The starting design is a nanobody (VHH) that has yet to find a well-defined position on its target, a bacterial DUF222 domain-containing protein. All structures here are computed, and each verdict reflects how an interface fares in prediction, not an affinity measured in the lab.

Target: MARSVERMIGYGKLLADLAESGCPVCRGSVGAAARYLESLLWENVNDAEVREGLRRDHGFCREHSLALLQVAAARSEALGVAILYEDLLDHIEQEIVTVGASSRRRPSRSWLNMRSGPSCRACTVADDVAVNYLRIIATSEPDTDLDRHLGGAALCFPHFSRGLEIRGLDHERLEAVYLRGSVSIRAELRRLIDHADYRRADEPLGNEKDAWARAVHLVVGSPVYGAVAESGS

Starting nanobody: EVQLVESGGGLVQPGGSLRLSCAASGFTFSSYDMSWVRQAPGKGLEWVSYINSKGDVANYADSVKGRFTISRDNSKNTLYLQMNSLRAEDTASYYCARIHPVRPTIDVWGQGTLVTVSS

Modelled complex:
Amino acid sequence: MARSVERMIGYGKLLADLAESGCPVCRGSVGAAARYLESLLWENVNDAEVREGLRRDHGFCREHSLALLQVAAARSEALGVAILYEDLLDHIEQEIVTVGASSRRRPSRSWLNMRSGPSCRACTVADDVAVNYLRIIATSEPDTDLDRHLGGAALCFPHFSRGLEIRGLDHERLEAVYLRGSVSIRAELRRLIDHADYRRADEPLGNEKDAWARAVHLVVGSPVYGAVAESGS
Amino acid sequence: EVQLVESGGGLVQPGGSLRLSCAASGFTFSSYDMSWVRQAPGKGLEWVSYINSKGDVANYADSVKGRFTISRDNSKNTLYLQMNSLRAEDTASYYCARIHPVRPTIDVWGQGTLVTVSS
């Protein structure tokens, strides 16, 4: 019973993210990370589990650290960042002192992961949403309401590839969803190219005018933090 | 300090209508997706409806689709559930629920308001 409620909430969130163009998995995962960072600064700066996690991870990855600064600026929440980073810097300083005193010349695993670590708490948040959405998409059936919404969207290659890493999902269904969007965008690109070759037909382009940017995002996914403070598109 | 307070429940005859309200406080209401969940006496929880933070996408359980309408007014920090063509099986405690920003779970519950549909 409780799992049924959670499943339907997940389905509802996916439908909301399908209401706009682009990859719904990107939109959901980037949005969740942004909301997590906002909630962190507004409500959770003193939470012991949050702080312990940040100490373990040495903060966030580069991209989510930059997103945190944008969230803080948009919300005038400099104090939240100051509180979290005072604790974090103290922890890192203590680690440095401990390593130096211990005669071991090798830094801890946390140090080794700081520059290349793909895993930060915000990354985990984003991936959890992505996995949940991919499970729902993989169980979708043709000619349902969900399938029709998926037809108007474009699953990006990085999230399609992520779906192939999840055992037990219908990988053939994920492939079908990806290819449908890819073929559609490629056709729009062809129309855009053809329009440019005919001189300046007086007709403005329709939906094809931004297909070139959508194609780039299809290949690489959406930015980690972009126009969160902008229009809701 | 985060609170959700439901109101508008009561006794109504079959075929009647009722409008539930949920007043939100202590958080930025417009940043959260919201849901209604109900629990019939002696039964488990049943999801009723979902609305996104903007209020432009809504979804419903099959059992209420076409009869219930979820809406929100972000300027008043209020969530609504319009219930029409009520049936005896709609008798339940109705809970306003804030959806967790990361997981498809509920992180804040209201206290509930009882709706009784009876002759």

Residues are numbered sequentially along each chain, not by an antibody scheme. Mutations are always in the nanobody, and each variant is built on and compared with the template, the best design so far.

## Variant 1: D33N and P104L

D33N in CDR1 and P104L in CDR3 are together predicted to be deleterious. One removes a negative charge and the other a backbone constraint, but neither design docks reliably, so contacts cannot explain the decline.

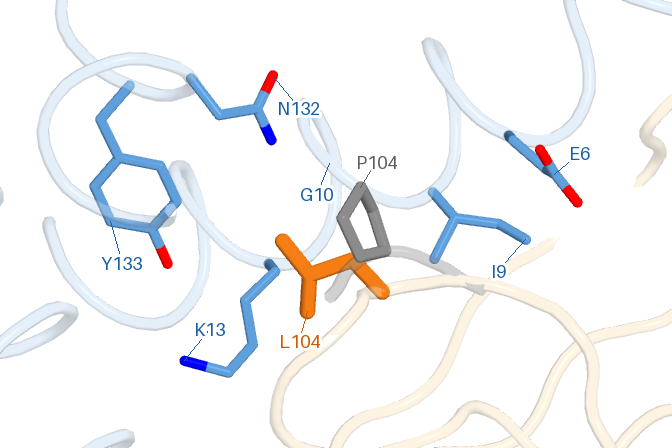
P104L near target I9, G10 and K13, with the old side chain gray, the new one orange and target residues blue. Throughout, dashed lines are the polar contacts of just the one model drawn; a bond that most other predictions lack is treated as absent in the text.

## Variant 2: S31N

S31N is predicted to be neutral. Trading a hydroxyl for an amide keeps this CDR1 position polar and leaves the nanobody's placement uncertain.

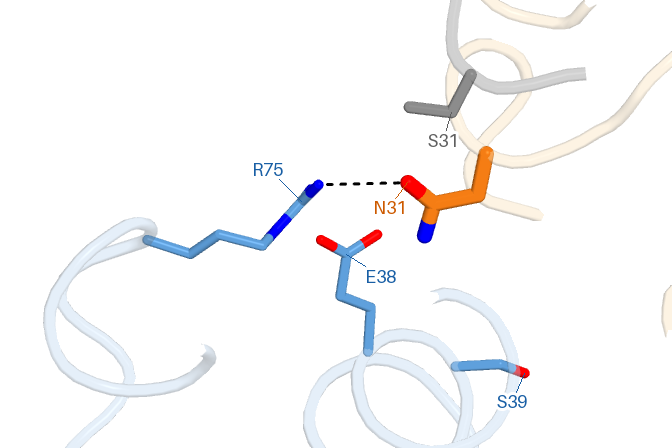
S31N with target E38, S39 and R75.

## Variant 3: Y32D and I106V

With Y32D and I106V, predicted affinity stays about level. CDR1 exchanges an aromatic ring for an acid and CDR3 loses a methylene group, yet no dependable interface emerges.

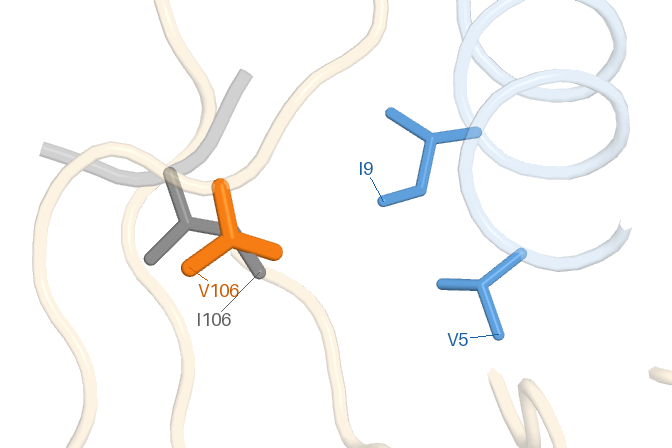
I106V with target V5 and I9.

## Variant 4: P101A

P101A is predicted to be harmless. Alanine should give the CDR3 backbone more freedom, but the binding geometry remains unresolved.

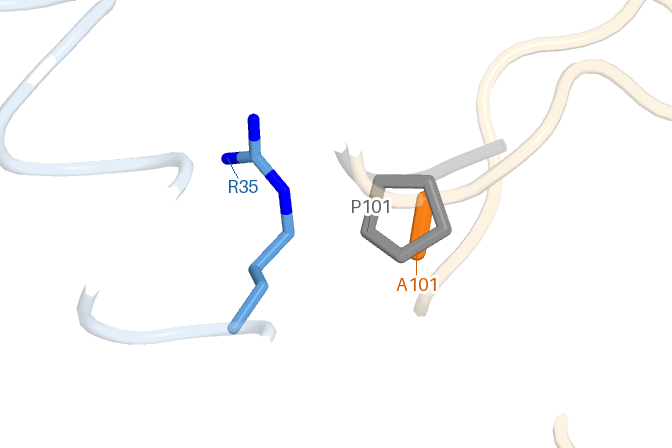
P101A with target R35.

## Variant 5: Y50K and V57K

The variant carrying Y50K and V57K is predicted to bind worse. Two long, positive side chains replace an aromatic and an aliphatic one in CDR2. Lost hydrophobic surface could be responsible, though there are no trustworthy contacts to confirm it.

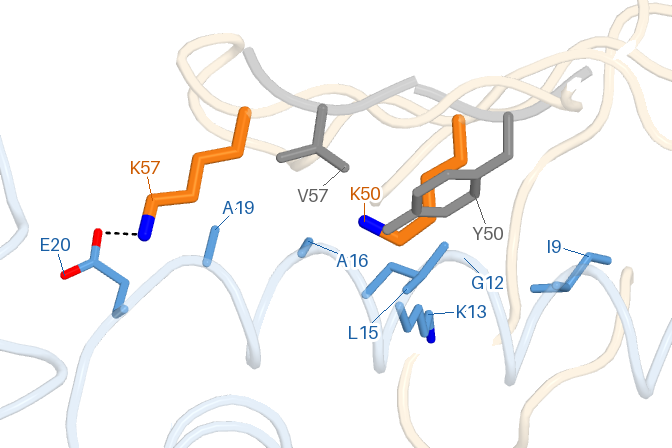
Y50K and V57K with target G12, K13, L15 and A16.

## Variant 6: P104H and T105R

P104H with T105R is predicted to impair binding. Both put larger, polar side chains into CDR3, and the nanobody still does not settle. This is the second unfavorable pair to replace P104, although neither isolates it.

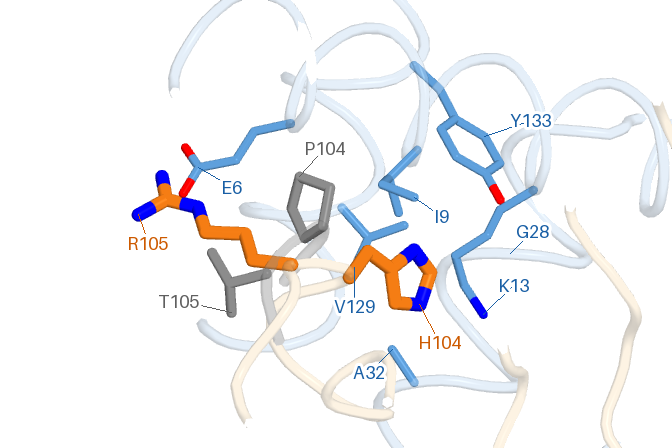
P104H and T105R with target E6, I9 and K13.

## Variant 7: K54S

K54S leaves predicted binding essentially unchanged. Removing this CDR2 charge does not resolve the docking, so the starting design remains the template.

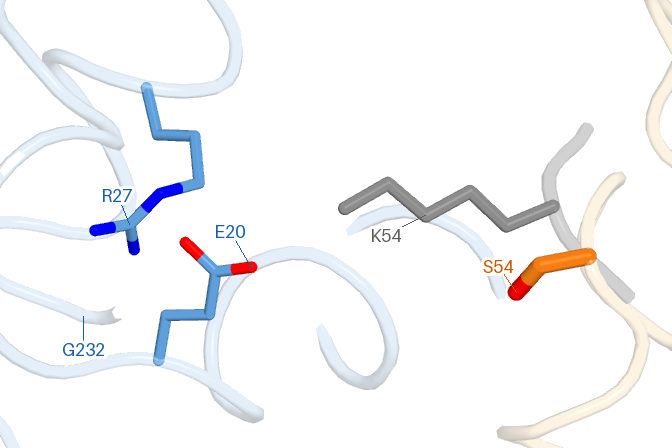
K54S with target E20 and R27.

## Variant 8: R103W

R103W is predicted to be beneficial. The nanobody now adopts a defined position, with the CDR3 tryptophan resting against target V125, D128 and V129 on a helix. A broad, rigid indole probably covers the two valines better than a flexible, charged arginine can, even with an aspartate nearby. This variant becomes the template.

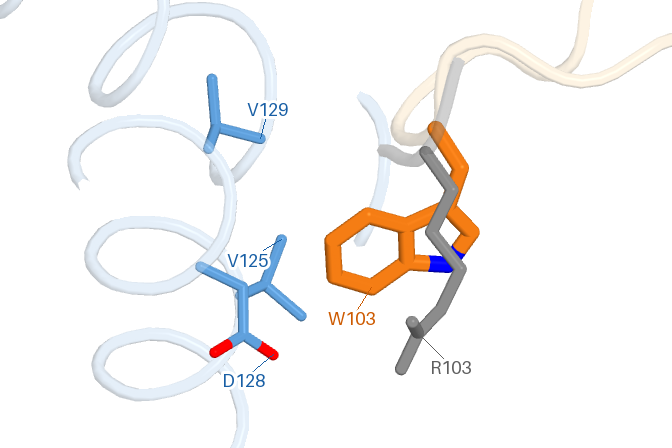
R103W with target V125, D128 and V129.

## Variant 9: S31V and Y32N

S31V and Y32N are predicted to be neutral as a pair. Neither CDR1 position touches the target consistently before or after, which likely explains the tolerance. Nanobody N59 loses a hydrogen bond to the backbone of target G12, at no evident cost. The template is unchanged.

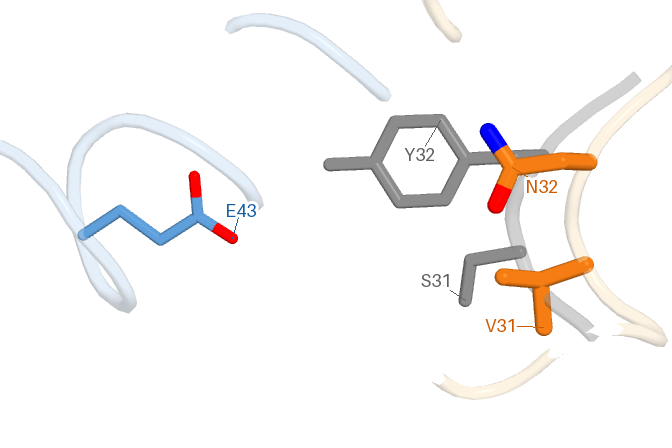
S31V and Y32N with target E43.

## Variant 10: Y50A

Predicted affinity falls sharply with Y50A. In the template, this CDR2 tyrosine lies across target G12, K13 and A16; with alanine, the complex loses its defined arrangement. Glycine and alanine leave a flat patch on the target helix that a ring can cover and a methyl group presumably cannot.

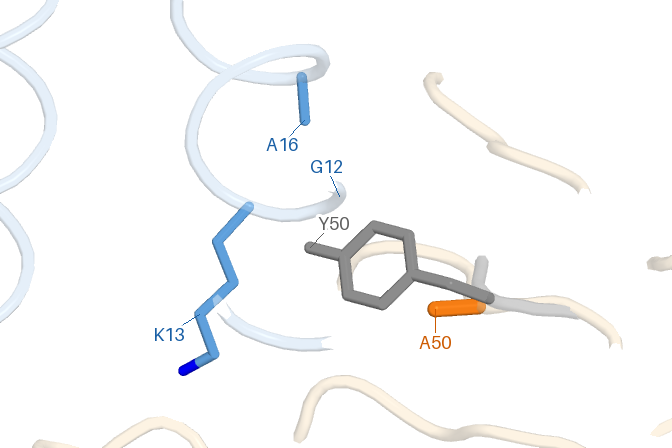
Y50A with target G12, K13 and A16.

## Variant 11: P101Q and P104Y

Combining P101Q and P104Y is predicted to be harmful. Glutamine preserves the proline's packing and backbone hydrogen bond with target R35. At position 104, proline sits against target I9 and G10, whereas tyrosine keeps G10, leaves I9 and reaches K13, N132 and Y133. A wider reach need not mean a better fit. Losing I9 or loosening CDR3 may matter, but the two mutations cannot be separated.

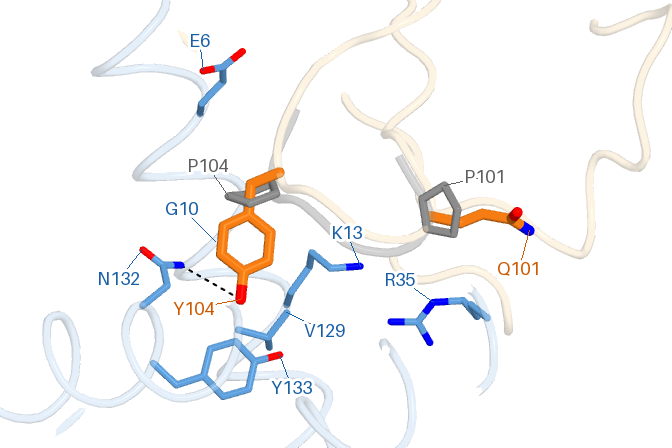
P104Y and P101Q with target G10, K13, R35, N132 and Y133.

## Variant 12: W103L

W103L is predicted to impair binding. Leucine gives up the tryptophan's contacts with target V125, D128 and V129 and only grazes target K13. Hydrophobicity alone therefore seems insufficient: this position appears to need the size and flat face of the indole.

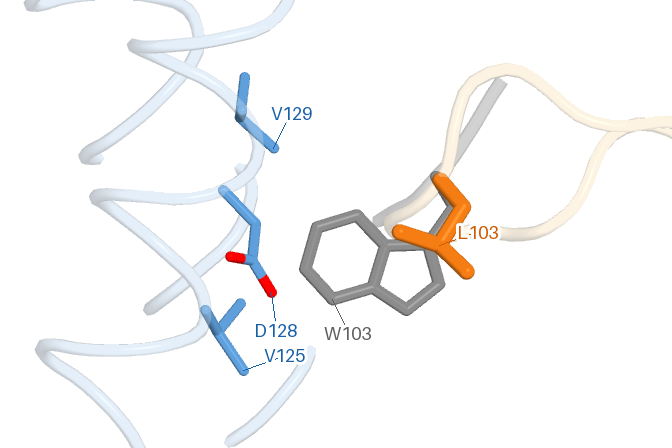
W103L with target V125, D128 and V129.

## Variant 13: V102I and I106L

With V102I and I106L in CDR3, predicted affinity rises. Valine 102 touches target Y36, and the longer isoleucine also reaches target R35, plausibly adding nonpolar contact along the arginine's stem. Leucine 106 retains target I9 and adds M1.

The rest of the interface adjusts too. Nanobody V57 and N59 pick up target L15 and Y11, respectively. Nanobody V37 leaves target V5, P104 leaves target G10, and N59 loses its hydrogen bond to target G12. Both mutations pass into the template.

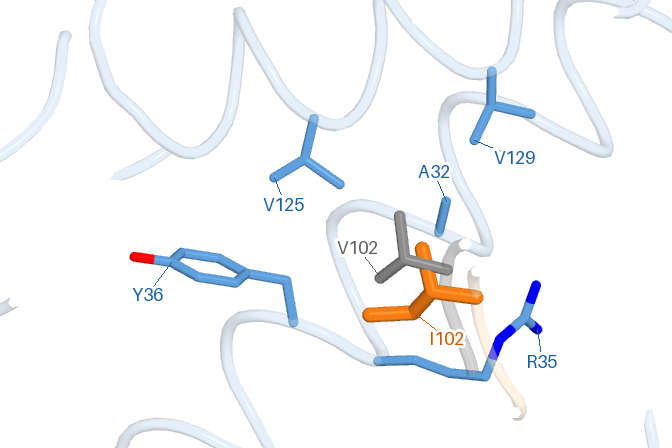
V102I with target A32, R35 and Y36.

## Variant 14: H100Y and L106P

H100Y with L106P is predicted to be strongly deleterious. In the template, the backbone of H100 hydrogen-bonds to target K13, and L106 leans on target M1 and I9. The variant no longer docks convincingly. Proline could distort CDR3, or the bulkier tyrosine could displace its backbone; either or both may be responsible.

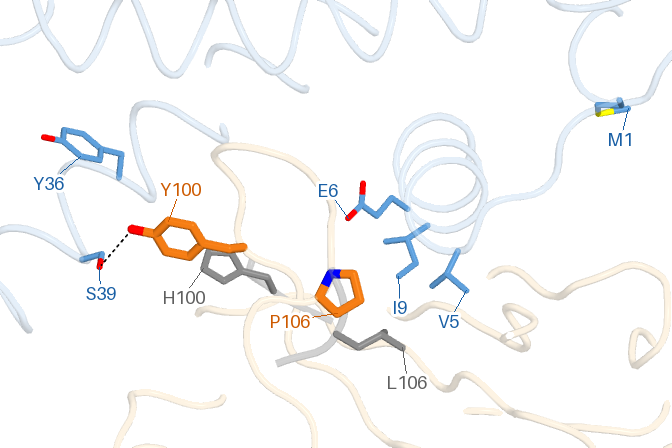
L106P and H100Y with target M1, I9 and Y36.

## Variant 15: L106I

The reversion L106I is predicted to be neutral. Isoleucine holds target I9 but releases M1. Nanobody V37 and W103 gain contact with target V5 and V129, respectively, while V57 and N59 lose target L15 and Y11. Since undoing I106L changes little, V102I probably supplied most of that pair's benefit. The template keeps leucine.

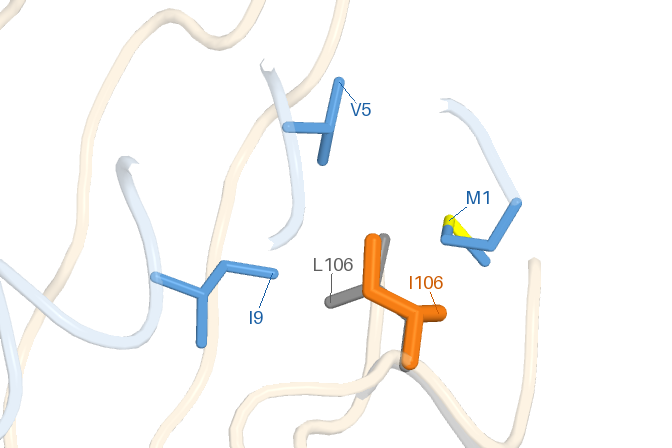
L106I with target M1, V5 and I9.

## Variant 16: Y50F

Y50F is predicted to improve binding. Both rings lie against target G12 and K13, so the contacts alone do not explain the gain. One possibility is that the tyrosine hydroxyl is costly to bury without a hydrogen-bonding partner. Phenylalanine avoids that cost while keeping the ring that alanine lacked, and it joins the template.

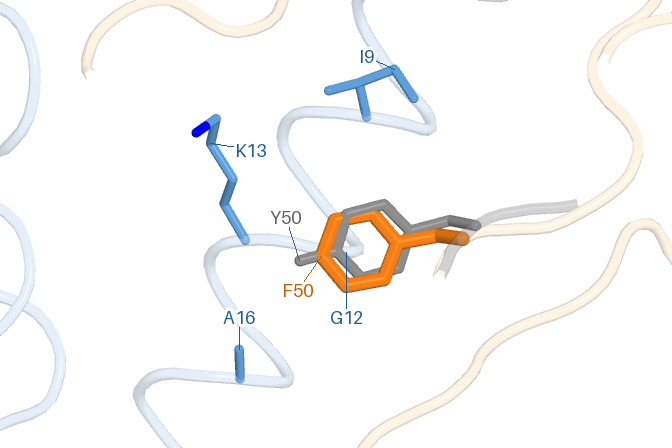
Y50F with target I9, G12, K13 and A16.

## Variant 17: D33R

The D33R variant is predicted to bind far worse. The CDR1 aspartate forms a salt bridge with target K13, and with arginine the nanobody has no reliable placement. Reversing the charge likely turns attraction into repulsion, while adding bulk. D33 stays.

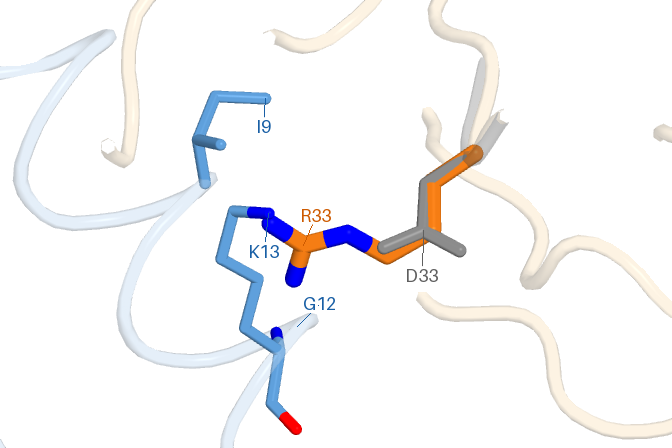
D33R, laid onto the template's pose, with target I9, G12 and K13.

## What this target wants from a binder

The best design is variant 16, which carries Y50F, V102I, R103W and I106L. It has a confidently modelled interface and is predicted to bind far better than the starting nanobody.

Final nanobody: EVQLVESGGGLVQPGGSLRLSCAASGFTFSSYDMSWVRQAPGKGLEWVSFINSKGDVANYADSVKGRFTISRDNSKNTLYLQMNSLRAEDTASYYCARIHPIWPTLDVWGQGTLVTVSS

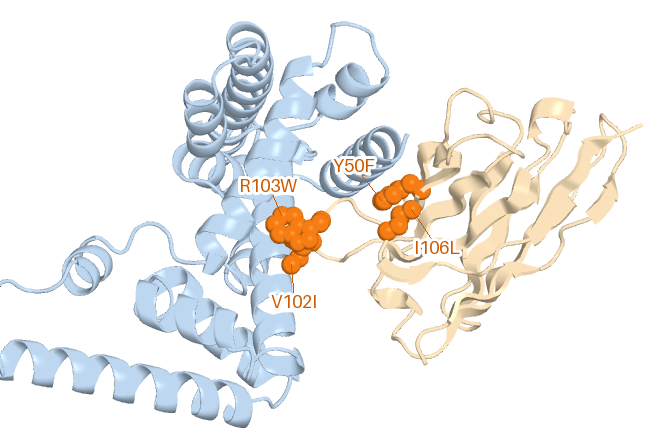
The whole final complex, with the target pale blue, the nanobody pale orange and the side chains that differ from the start as orange spheres.

The predictions favor a binder that covers the target's N-terminal helix and extends CDR3 to two other helical patches. They favor tryptophan at 103 against target V125, D128 and V129, and isoleucine at 102 against target A32, R35 and Y36. Position 50 does best with a nonpolar aromatic ring over target G12 and K13. That lysine also pairs with an acid at nanobody position 33 and hydrogen-bonds to the backbone of H100.

Target I9 gathers nanobody I99, P104 and L106, with leucine or isoleucine serving about equally at 106. In the final model, nanobody W47, N52, V57, N59 and T105 add packing along the N-terminal helix, while K54 and K65 form salt bridges with target E20 and D145, respectively. The value of these supporting contacts is not established. Positions 31 and 32 appear tolerant.

The predictions argue against shrinking the aromatic residues at 50 and 103 or placing a positive charge at 33. On the weaker evidence of paired mutations, they also discourage replacing P104, putting lysines at 50 and 57, and combining tyrosine at 100 with proline at 106.